Side-chain swaps in a nanobody against a DUF192 protein

The target was a DUF192 domain-containing protein from Elusimicrobiota, possibly a single domain of it: MKCTLKRTGEVLAKEVEIANTYFTRLKGLMFRRGLEPGKGLLLDPCPQIHTCFMRFNIDAVFFNKDGLVLYVAEQMKPWRFGRFVRGSRYTLELPGGTLAGRVKKGDEVLLS

The starting nanobody, numbered sequentially rather than by an antibody scheme: QVQLVESGGGLVQAGGSLRLSCAASGFDVSYAPVAWYRQAPGKEREWVAAIIGDDDETRYADSVKGRFTISRDNAKNTVYLQMNSLKPEDTAVYYCNVIRLDDEDRVLGYWGQGTQVTVSA

Computed backbone of the complex, before any changes:
Amino acid sequence: MKCTLKRTGEVLAKEVEIANTYFTRLKGLMFRRGLEPGKGLLLDPCPQIHTCFMRFNIDAVFFNKDGLVLYVAEQMKPWRFGRFVRGSRYTLELPGGTLAGRVKKGDEVLLS
Amino acid sequence: QVQLVESGGGLVQAGGSLRLSCAASGFDVSYAPVAWYRQAPGKEREWVAAIIGDDDETRYADSVKGRFTISRDNAKNTVYLQMNSLKPEDTAVYYCNVIRLDDEDRVLGYWGQGTQVTVSA
């Protein structure tokens, strides 16, 4: 599965893992040494993330069931709790620095 | 009304052992990552060990690997930290921490009040 930014056609992630159980959503990327470029983790459902036990920074895109971006967190450091994003069905976690300002609230993303 | 209560701390000579307990109420420990942290005077709180997942996957900080063991007793809703071969540098207040998701998928973090461990030379 991949995720693309509709406005520009840019591919945000070429290979997206899905975390859709209680344990996989809560565990996330804990203890991993990193994510390879082009990879991401989709948390479903996920209105809030944490970076406890992470070893690297992440970028995160929060969006609703229709692909509307509600909130973007860039370069989120380990050992942080994120804000609760009302209406967010999904969060896509990416290696820190992947977004580089290209995605903003109000943009649309596509999972394919 | 989630509560965590640490116990089992005390004074022990170097080379000795202690077992810390983190008794939980208001949630089931089998469904949440539980971790031990410690804080020595004048230092930042540091992570020590964690037990995660329903298969009791464990992780340890390098400074305690091979000496400390984290475990879980689901019947008692309690997480333990067995500390062996204790050193003076293990002296700290030890805290347990749990992270869970509520019914709205908010991330909630809880801390106990801590238990003092003092290792004399």
């Amino acid at each position: 599965m991949k995720c693309t930014l509709k406005r520009t056609g840019e591919v945000l992630a070429k290979e997206v893992e899905i975390a859709n159980t209680y344990f996989t959503r809560l565990k996330g990327l804990m203890f991993r040494r990193g994510l390879e470029p082009g990879k991401g983790l989709l948390l479903d459902p996920c209105p809030q993330i944490h970076t406890c036990f992470m070893r690297f920074n992440i970028d995160a895109v929060f969006f609703n069931k229709d692909g509307l971006v509600l909130y973007v967190a860039e370069q989120m450091k380990p050992w942080r709790f994120g804000r609760f994003v009302r209406g967010s069905r999904y969060t896509l976690e990416l290696p820190g620095g992947t977004l580089a300002g290209r995605v903003k609230k109000g943009d649309e993303v596509l999972l394919s | 009304q989630v509560q965590l209560v640490e116990s089992g701390g005390g004074l022990v000579q170097a080379g000795g052992s202690l077992r810390l307990s983190c008794a939980a109420s208001g949630f089931d420990v089998s469904y949440a990552p539980v971790a031990w942290y410690r804080q020595a005077p004048g230092k930042e709180r540091e992570w020590v060990a964690a037990i995660i997942g329903d298969d009791d996957e464990t992780r340890y900080a390098d400074s305690v690997k091979g000496r400390f063991t984290i475990s879980r007793d689901n019947a008692k809703n309690t997480v333990y930290l067995q500390m062996n071969s204790l050193k003076p540098e293990d002296t700290a207040v030890y805290y347990c921490n749990v992270i869970r998701l509520d019914d709205e998928d908010r991330v909630l973090g809880y801390w106990g009040q801590g238990t003092q461990v003092t290792v004399s030379a």

Every structure and outcome here came from a model's prediction of the interface, and none was measured in a laboratory.

Candidate 1 made the swaps Arg59Val, Arg100Phe and Val107Ser in the starting nanobody, which served as the template, the best design so far. Arg59 had rested on target Phe31, and Arg100 had grazed Tyr22 and Leu26. Val107 had a backbone hydrogen bond to target Gln48 and lay against Gln48, Ile49, His50 and Phe81. Predicted binding was far weaker. No reliable pose emerged, and the swaps could not be judged separately.

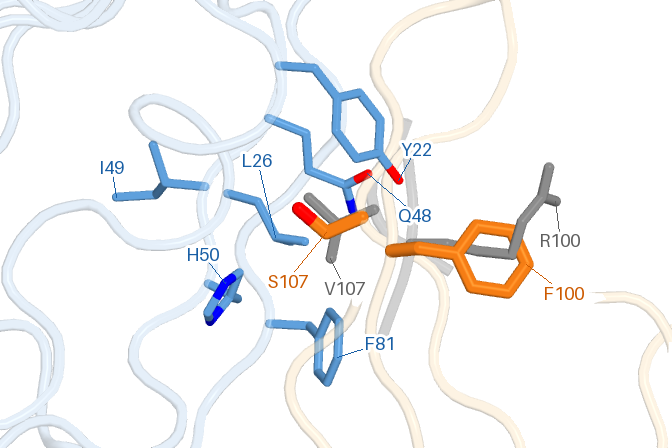
Val107Ser and Arg100Phe near target Tyr22, Leu26, Gln48 and Phe81, with old side chains gray, new ones orange and target residues blue. The close-ups each come from a single predicted structure, whose polar contacts are dashed; the text counts only contacts that most of the models share.

Candidate 2 carried Leu101Val in CDR3. The leucine had lain against target Tyr22, Arg25 and Leu26, its backbone hydrogen-bonded to Tyr22. Predicted affinity decreased sharply, and the model could not place the nanobody with confidence. Valine is also hydrophobic, but is shorter and branches beside the backbone, so leucine's reach and shape probably mattered.

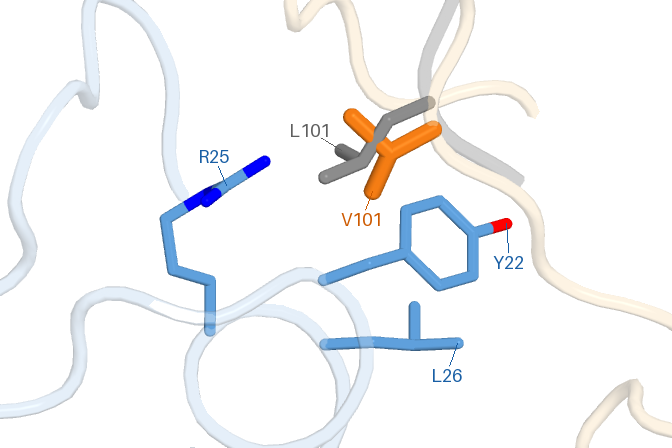
Leu101Val beside target Tyr22, Arg25 and Leu26.

Candidate 3 combined Tyr31Leu, Ile99Val and Val107Asn. Tyr31 had touched target Phe23, Ile99 had met Leu26, His50 and Cys52, and Val107 had occupied the site between Gln48 and Phe81. The result was much weaker predicted binding and an uncertain pose. Trimming one hydrophobic side chain and making another polar may both have contributed.

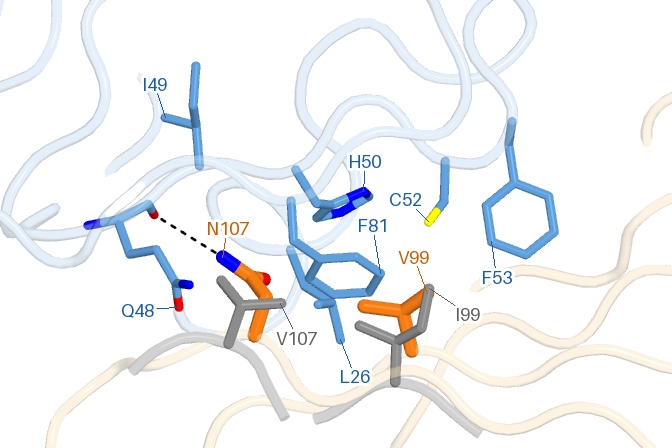
Val107Asn and Ile99Val near target Leu26, Gln48, His50, Cys52 and Phe81.

Candidate 4 tested Val107Tyr alone, at that same site lined by target Gln48, Ile49, His50 and Phe81. Predicted affinity decreased greatly. Without a dependable pose the cause was unclear, but the site may have been too tight for a tyrosine ring.

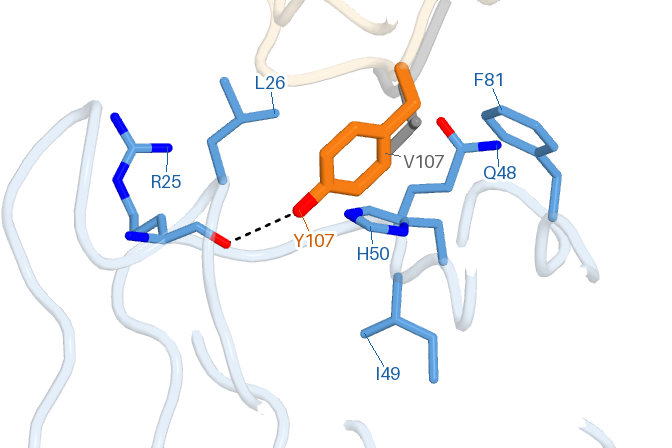
Val107Tyr with target Gln48, Ile49, His50 and Phe81.

Candidate 5 brought together Tyr31Phe, Ile99Val and Asp105Glu. Tyr31 had contacted target Phe23 and Ile99 the patch around His50, while Asp105 had formed a salt bridge with Arg25 and touched Pro47. Though all were conservative swaps, predicted binding was far weaker, with no settled pose. Ile99Val, shared with candidate 3, was a suspect but was never tested alone.

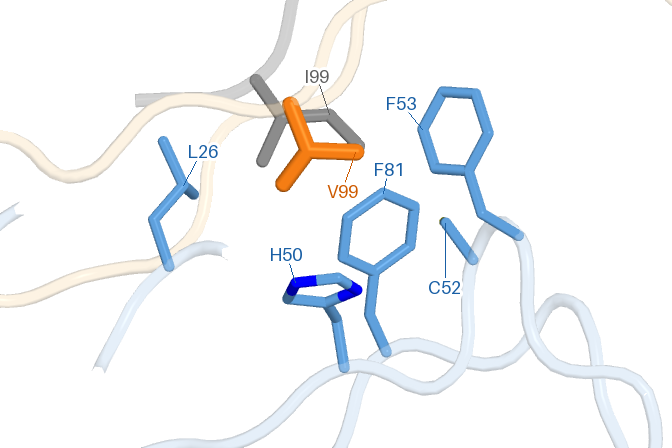
Ile99Val near target Leu26, His50 and Cys52.

Candidate 6 made the single CDR1 swap Tyr31Ile, removing the ring that lay on target Phe23. Predicted affinity was essentially unchanged, and the starting design remained the template. Isoleucine leaned on target Tyr22 instead, apparently trading one hydrophobic contact for a comparable one.

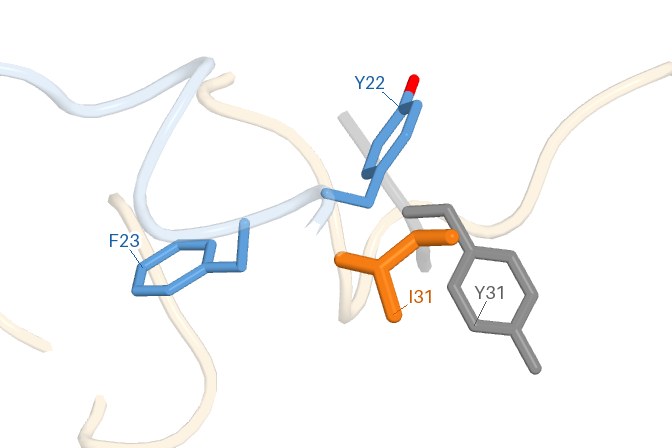
Tyr31Ile beside target Tyr22 and Phe23.

Candidate 7 joined Tyr31Ile to Asp54Glu and Ile99Leu. Tyr31 and Asp54 had both touched target Phe23, and Ile99 had met Leu26, His50 and Cys52. Predicted affinity increased, and this became the template. Ile31 again met Tyr22, Glu54 only brushed Phe23, and Leu99 exchanged Leu26 for Phe81 while keeping its other partners. Leucine's different branching may have fitted better, though its effect was not isolated.

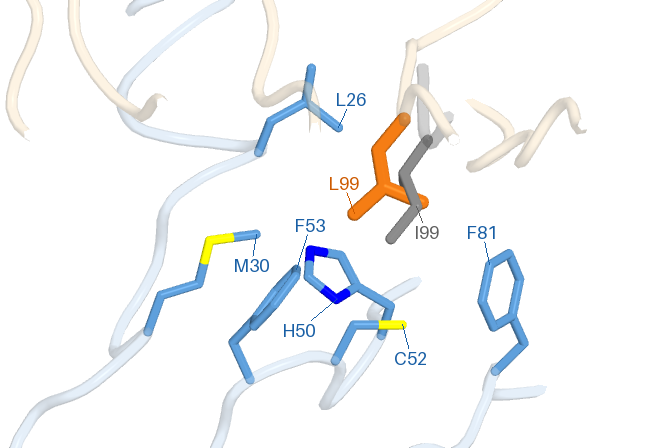
Ile99Leu among target Leu26, His50, Cys52 and Phe81.

Candidate 8 introduced Asp28Ser, Val107Ile and Gly109Glu. Asp28 had no steady partner, Val107 now touched target Gln48, His50 and Phe81, and Gly109 scarcely reached Phe81. Predicted binding was stronger, so all three swaps entered the template. Ile107 kept the backbone bond to Gln48 and added Ile49, Glu109 settled against Phe81, and Ser28 made no lasting contact. Fuller packing around Phe81 plausibly outweighed Leu99's loss of target Cys52.

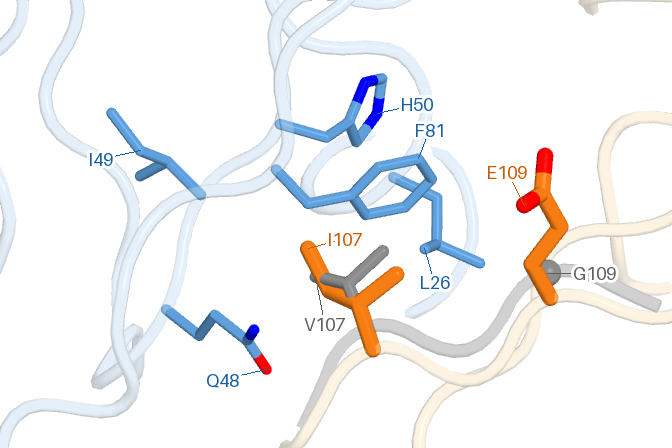
Val107Ile and Gly109Glu near target Gln48, Ile49, His50 and Phe81.

Candidate 9 carried Arg59Tyr in CDR2, where arginine had rested on target Phe31. Predicted affinity held about level, and the swap was not kept. Tyrosine also lay on Phe31, suggesting that this contact did not need a charge. Extra contacts elsewhere, including nanobody Ile52 with target Lys27, brought no clear benefit.

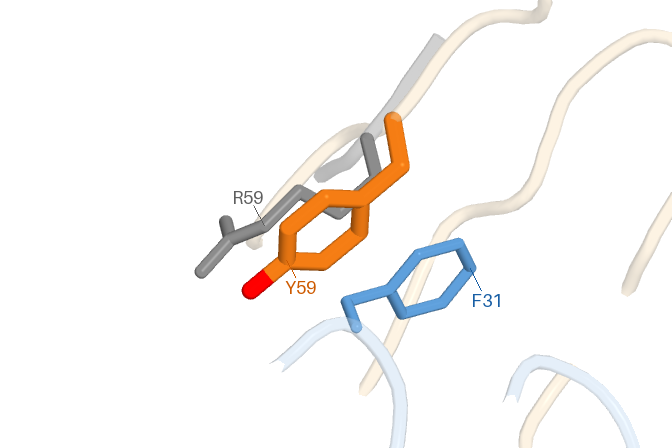
Arg59Tyr against target Phe31.

Candidate 10 combined Ile52Leu, Arg59Glu and Leu99Ser. Ile52 and Arg59 had shared target Phe31, and Leu99 had touched His50 and Phe81. A large decrease in predicted affinity followed. Leu52 reached Phe23, Lys27 and Phe31, and Glu59 added a salt bridge to target Arg55, but Ser99 merely skimmed Leu26. The lost hydrophobic bulk at 99 seemed the likeliest cause.

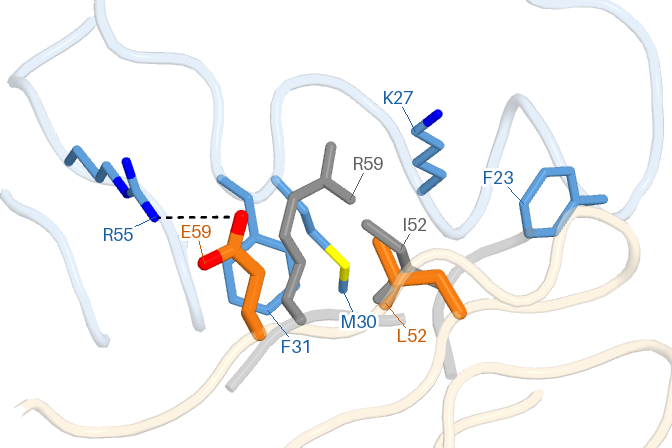
Ile52Leu and Arg59Glu near target Phe23, Lys27, Phe31 and Arg55.

Candidate 11 made Gly53Ser, Arg100Asn and Leu101Asp. Gly53 had been marginally in contact with target Phe23, and Arg100 with Tyr22 and Leu26, while Leu101 had sat against Tyr22, Arg25 and Leu26. Predicted binding was much weaker, and no trustworthy pose was found. A short, charged aspartate was probably a poor substitute for leucine's hydrophobic surface.

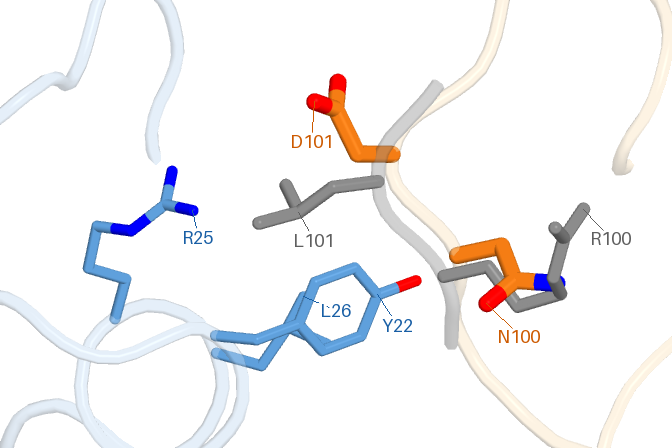
Leu101Asp and Arg100Asn laid onto the earlier design's pose, near target Tyr22, Arg25 and Leu26.

Candidate 12 tried Ile51Leu, Asp105Glu and Ile107Arg. Ile51 had no regular target contact, Asp105 had paired with target Arg25, and Ile107 had filled the site by Ile49 and Phe81. Predicted affinity decreased steeply, leaving the pose in doubt. A long, charged arginine may not have fitted there, although Asp105Glu could also have contributed.

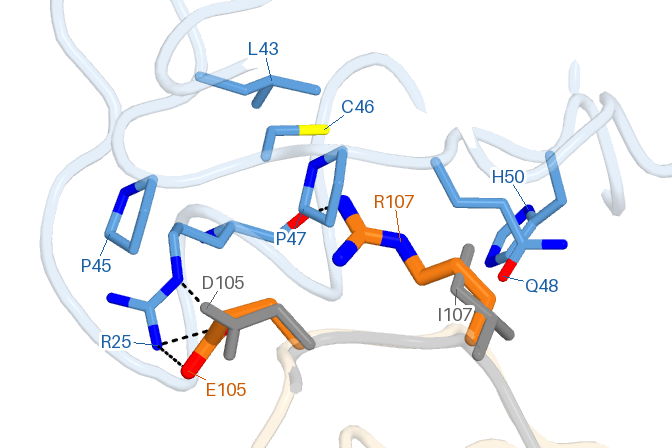
Ile107Arg and Asp105Glu near target Arg25, Pro47, Gln48 and His50.

Candidate 13 changed CDR3 with Leu101Gln, Asp105Met and Ile107His. The old residues had held, respectively, the target helix from Tyr22 to Leu26, the Arg25 salt bridge, and the site beside Gln48. Binding was predicted to be far weaker. Gln101 kept its backbone bond but packed only against Leu26, and Met105 touched Pro45 and Pro47 without a salt bridge. His107 gained a hydrogen bond to the Gln48 backbone, while Leu99 lost target His50. The new bond apparently could not offset the losses.

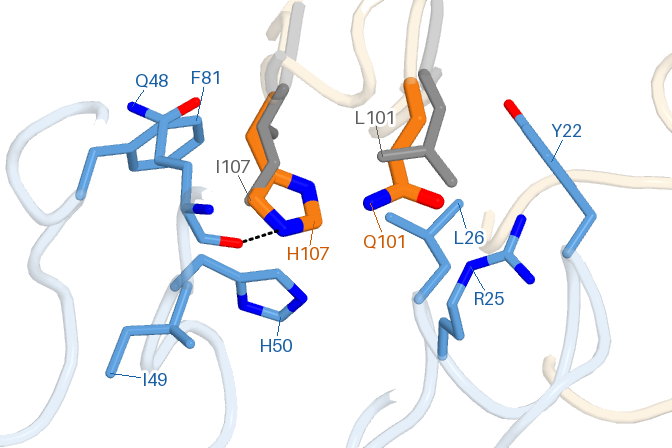
Ile107His and Leu101Gln with target Tyr22, Arg25, Leu26, Gln48 and Phe81.

Candidate 14 carried Pro33Leu in CDR1, where proline had touched target Phe23, Leu26 and Met30. Predicted affinity increased greatly, making this the template. Leu33 lay against Met30 and Phe53, and nanobody Ile31 gained a backbone hydrogen bond to target Tyr22. Ile52 shifted from target Phe31 to Phe23 and Lys27, while Trp47 lost Phe31 and Leu99 lost His50. Leucine probably reached further into the hydrophobic patch, and removing proline may have let the loop resettle.

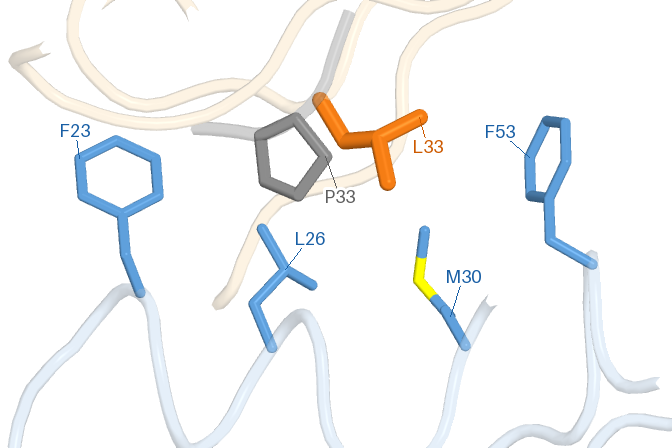
Pro33Leu among target Phe23, Leu26, Met30 and Phe53.

Candidate 15 grouped Arg59Val, Arg106Thr and Glu109Trp. Arg59 had rested on target Phe31, close to the like charge of Lys27, while Arg106 had touched Phe84 and Glu109 had touched Phe81. Predicted binding was weaker. Val59 retained Phe31 and Trp109 covered Cys52 and Phe81, but Thr106 hardly reached Phe84. That loss, or nanobody Ala35 leaving target Phe53, may have outweighed the gains.

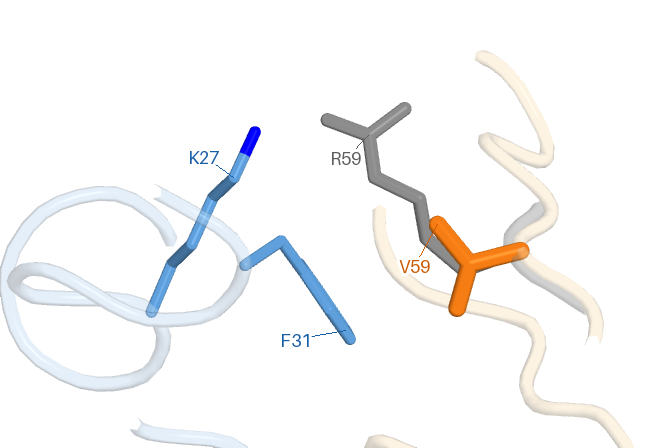
Arg59Val near target Lys27 and Phe31.

Candidate 16 made Leu101Phe, Arg106Ile and Ile107Val. Leu101 had lain on the target's Tyr22 helix, Arg106 on Phe84, and Ile107 in the site containing Ile49. There was a large decrease in predicted affinity. Phe101 and Ile106 kept the old partners and Val107 lost only Ile49, so the contacts did not explain the size of the drop.

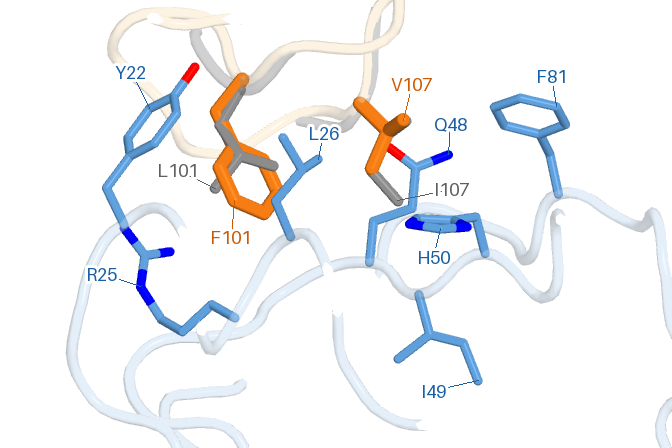
Ile107Val and Leu101Phe with target Tyr22, Leu26, Gln48, Ile49 and Phe81.

Candidate 17 combined Ile52Tyr, Leu101Asp and Ile107Tyr. Ile52 had touched target Phe23 and Lys27, Leu101 the Tyr22 helix, and Ile107 the site between Gln48 and Phe81. Predicted binding came out much weaker, without a credible pose. Tyrosine at 107 had already been damaging alone, and aspartate at 101 probably added to the harm.

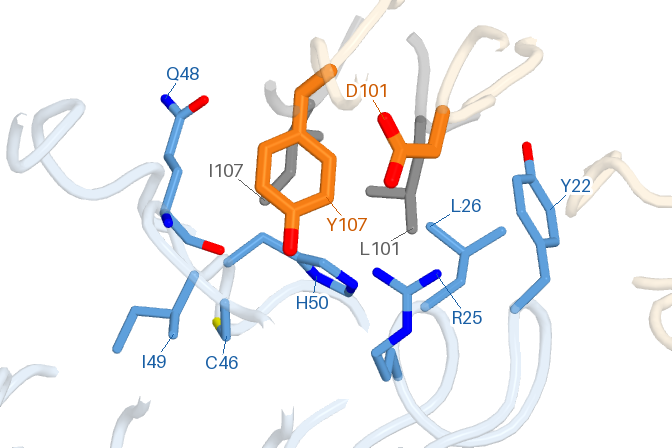
Ile107Tyr and Leu101Asp laid onto the earlier design's pose, near target Tyr22, Leu26, Gln48 and His50.

Candidate 18 tested Ala50Arg in CDR2, where alanine had sat against target Phe53. Predicted affinity decreased sharply. Arginine touched both Phe31 and Phe53, but nanobody Ala35 lost Phe53, and Arg59 moved from near target Lys27 to near the equally positive Arg55. A large, charged side chain probably crowded this aromatic patch.

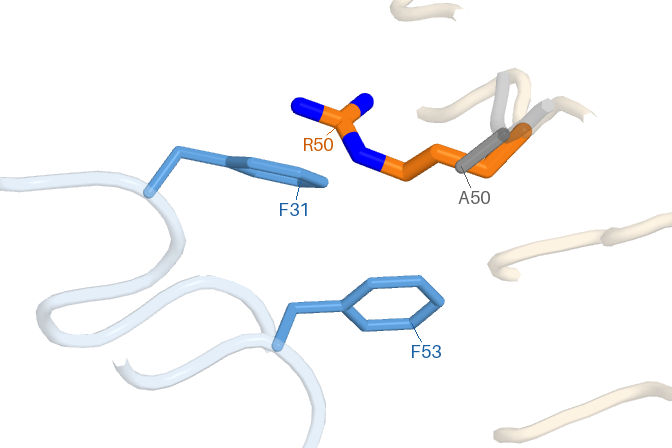
Ala50Arg against target Phe31 and Phe53.

Candidate 19 carried Gly53Phe, Leu101Asp and Arg106His. Gly53 had grazed target Phe23, Leu101 had packed on the Tyr22 helix, and Arg106 had lain on Phe84. Predicted binding was far weaker. As in every candidate with aspartate at 101, the pose was unresolved, though that swap never appeared alone.

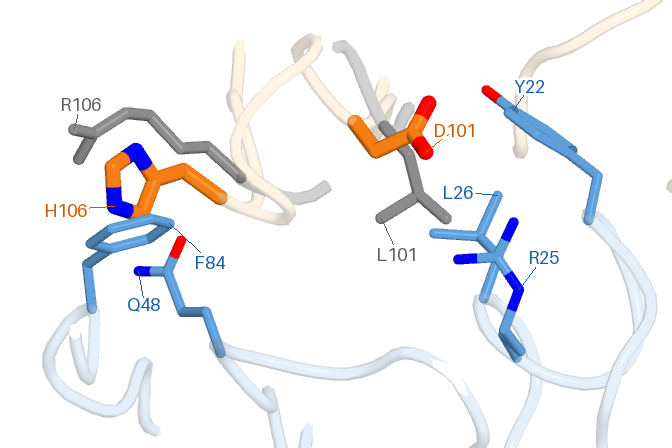
Leu101Asp and Arg106His laid onto the earlier design's pose, near target Tyr22, Arg25, Leu26 and Phe84.

Candidate 14 was the best design overall, with a confidently modelled interface and far stronger predicted binding than the start. It carried Asp28Ser, Tyr31Ile, Pro33Leu, Asp54Glu, Ile99Leu, Val107Ile and Gly109Glu.

Its sequence: QVQLVESGGGLVQAGGSLRLSCAASGFSVSIALVAWYRQAPGKEREWVAAIIGEDDETRYADSVKGRFTISRDNAKNTVYLQMNSLKPEDTAVYYCNVLRLDDEDRILEYWGQGTQVTVSA

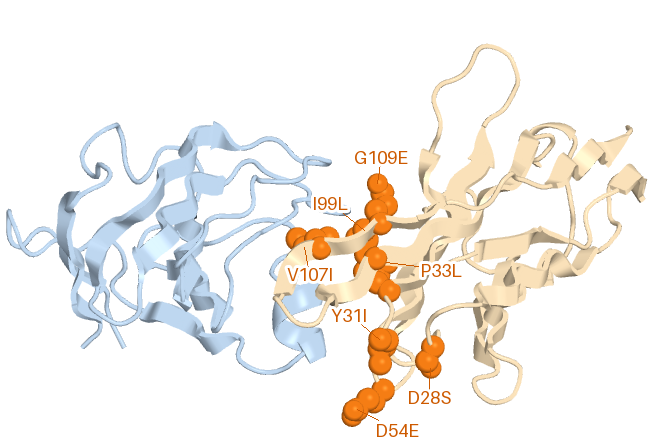
The final complex, with the target pale blue, the nanobody pale orange and side chains that differ from the start as orange spheres.

For this target, the predictions favored well-fitted, medium-sized hydrophobic side chains. The clearest cases were nanobody Leu33 against target Met30 and Phe53, and Leu101 against Tyr22, Arg25 and Leu26. The best design also placed Leu99 by target Cys52 and Phe81, and Ile107 in the Gln48 to Phe81 site, although both arrived with other swaps. Backbone hydrogen bonds to Tyr22 and Gln48 accompanied this packing, as did salt bridges from nanobody Asp105 to target Arg25 and Glu57 to Lys27. Framework Tyr37 and Trp47 covered target Trp79, but were never varied.

The predictions favored keeping alanine at nanobody position 50, while 31 accepted tyrosine or isoleucine and 59 accepted arginine or tyrosine. They argued against valine at 101, tyrosine at 107 and arginine at 50. Less directly, they disfavored shorter side chains at 99, polar ones at 101 or 107, and replacing Asp105. Added contacts alone were no guarantee of stronger predicted binding.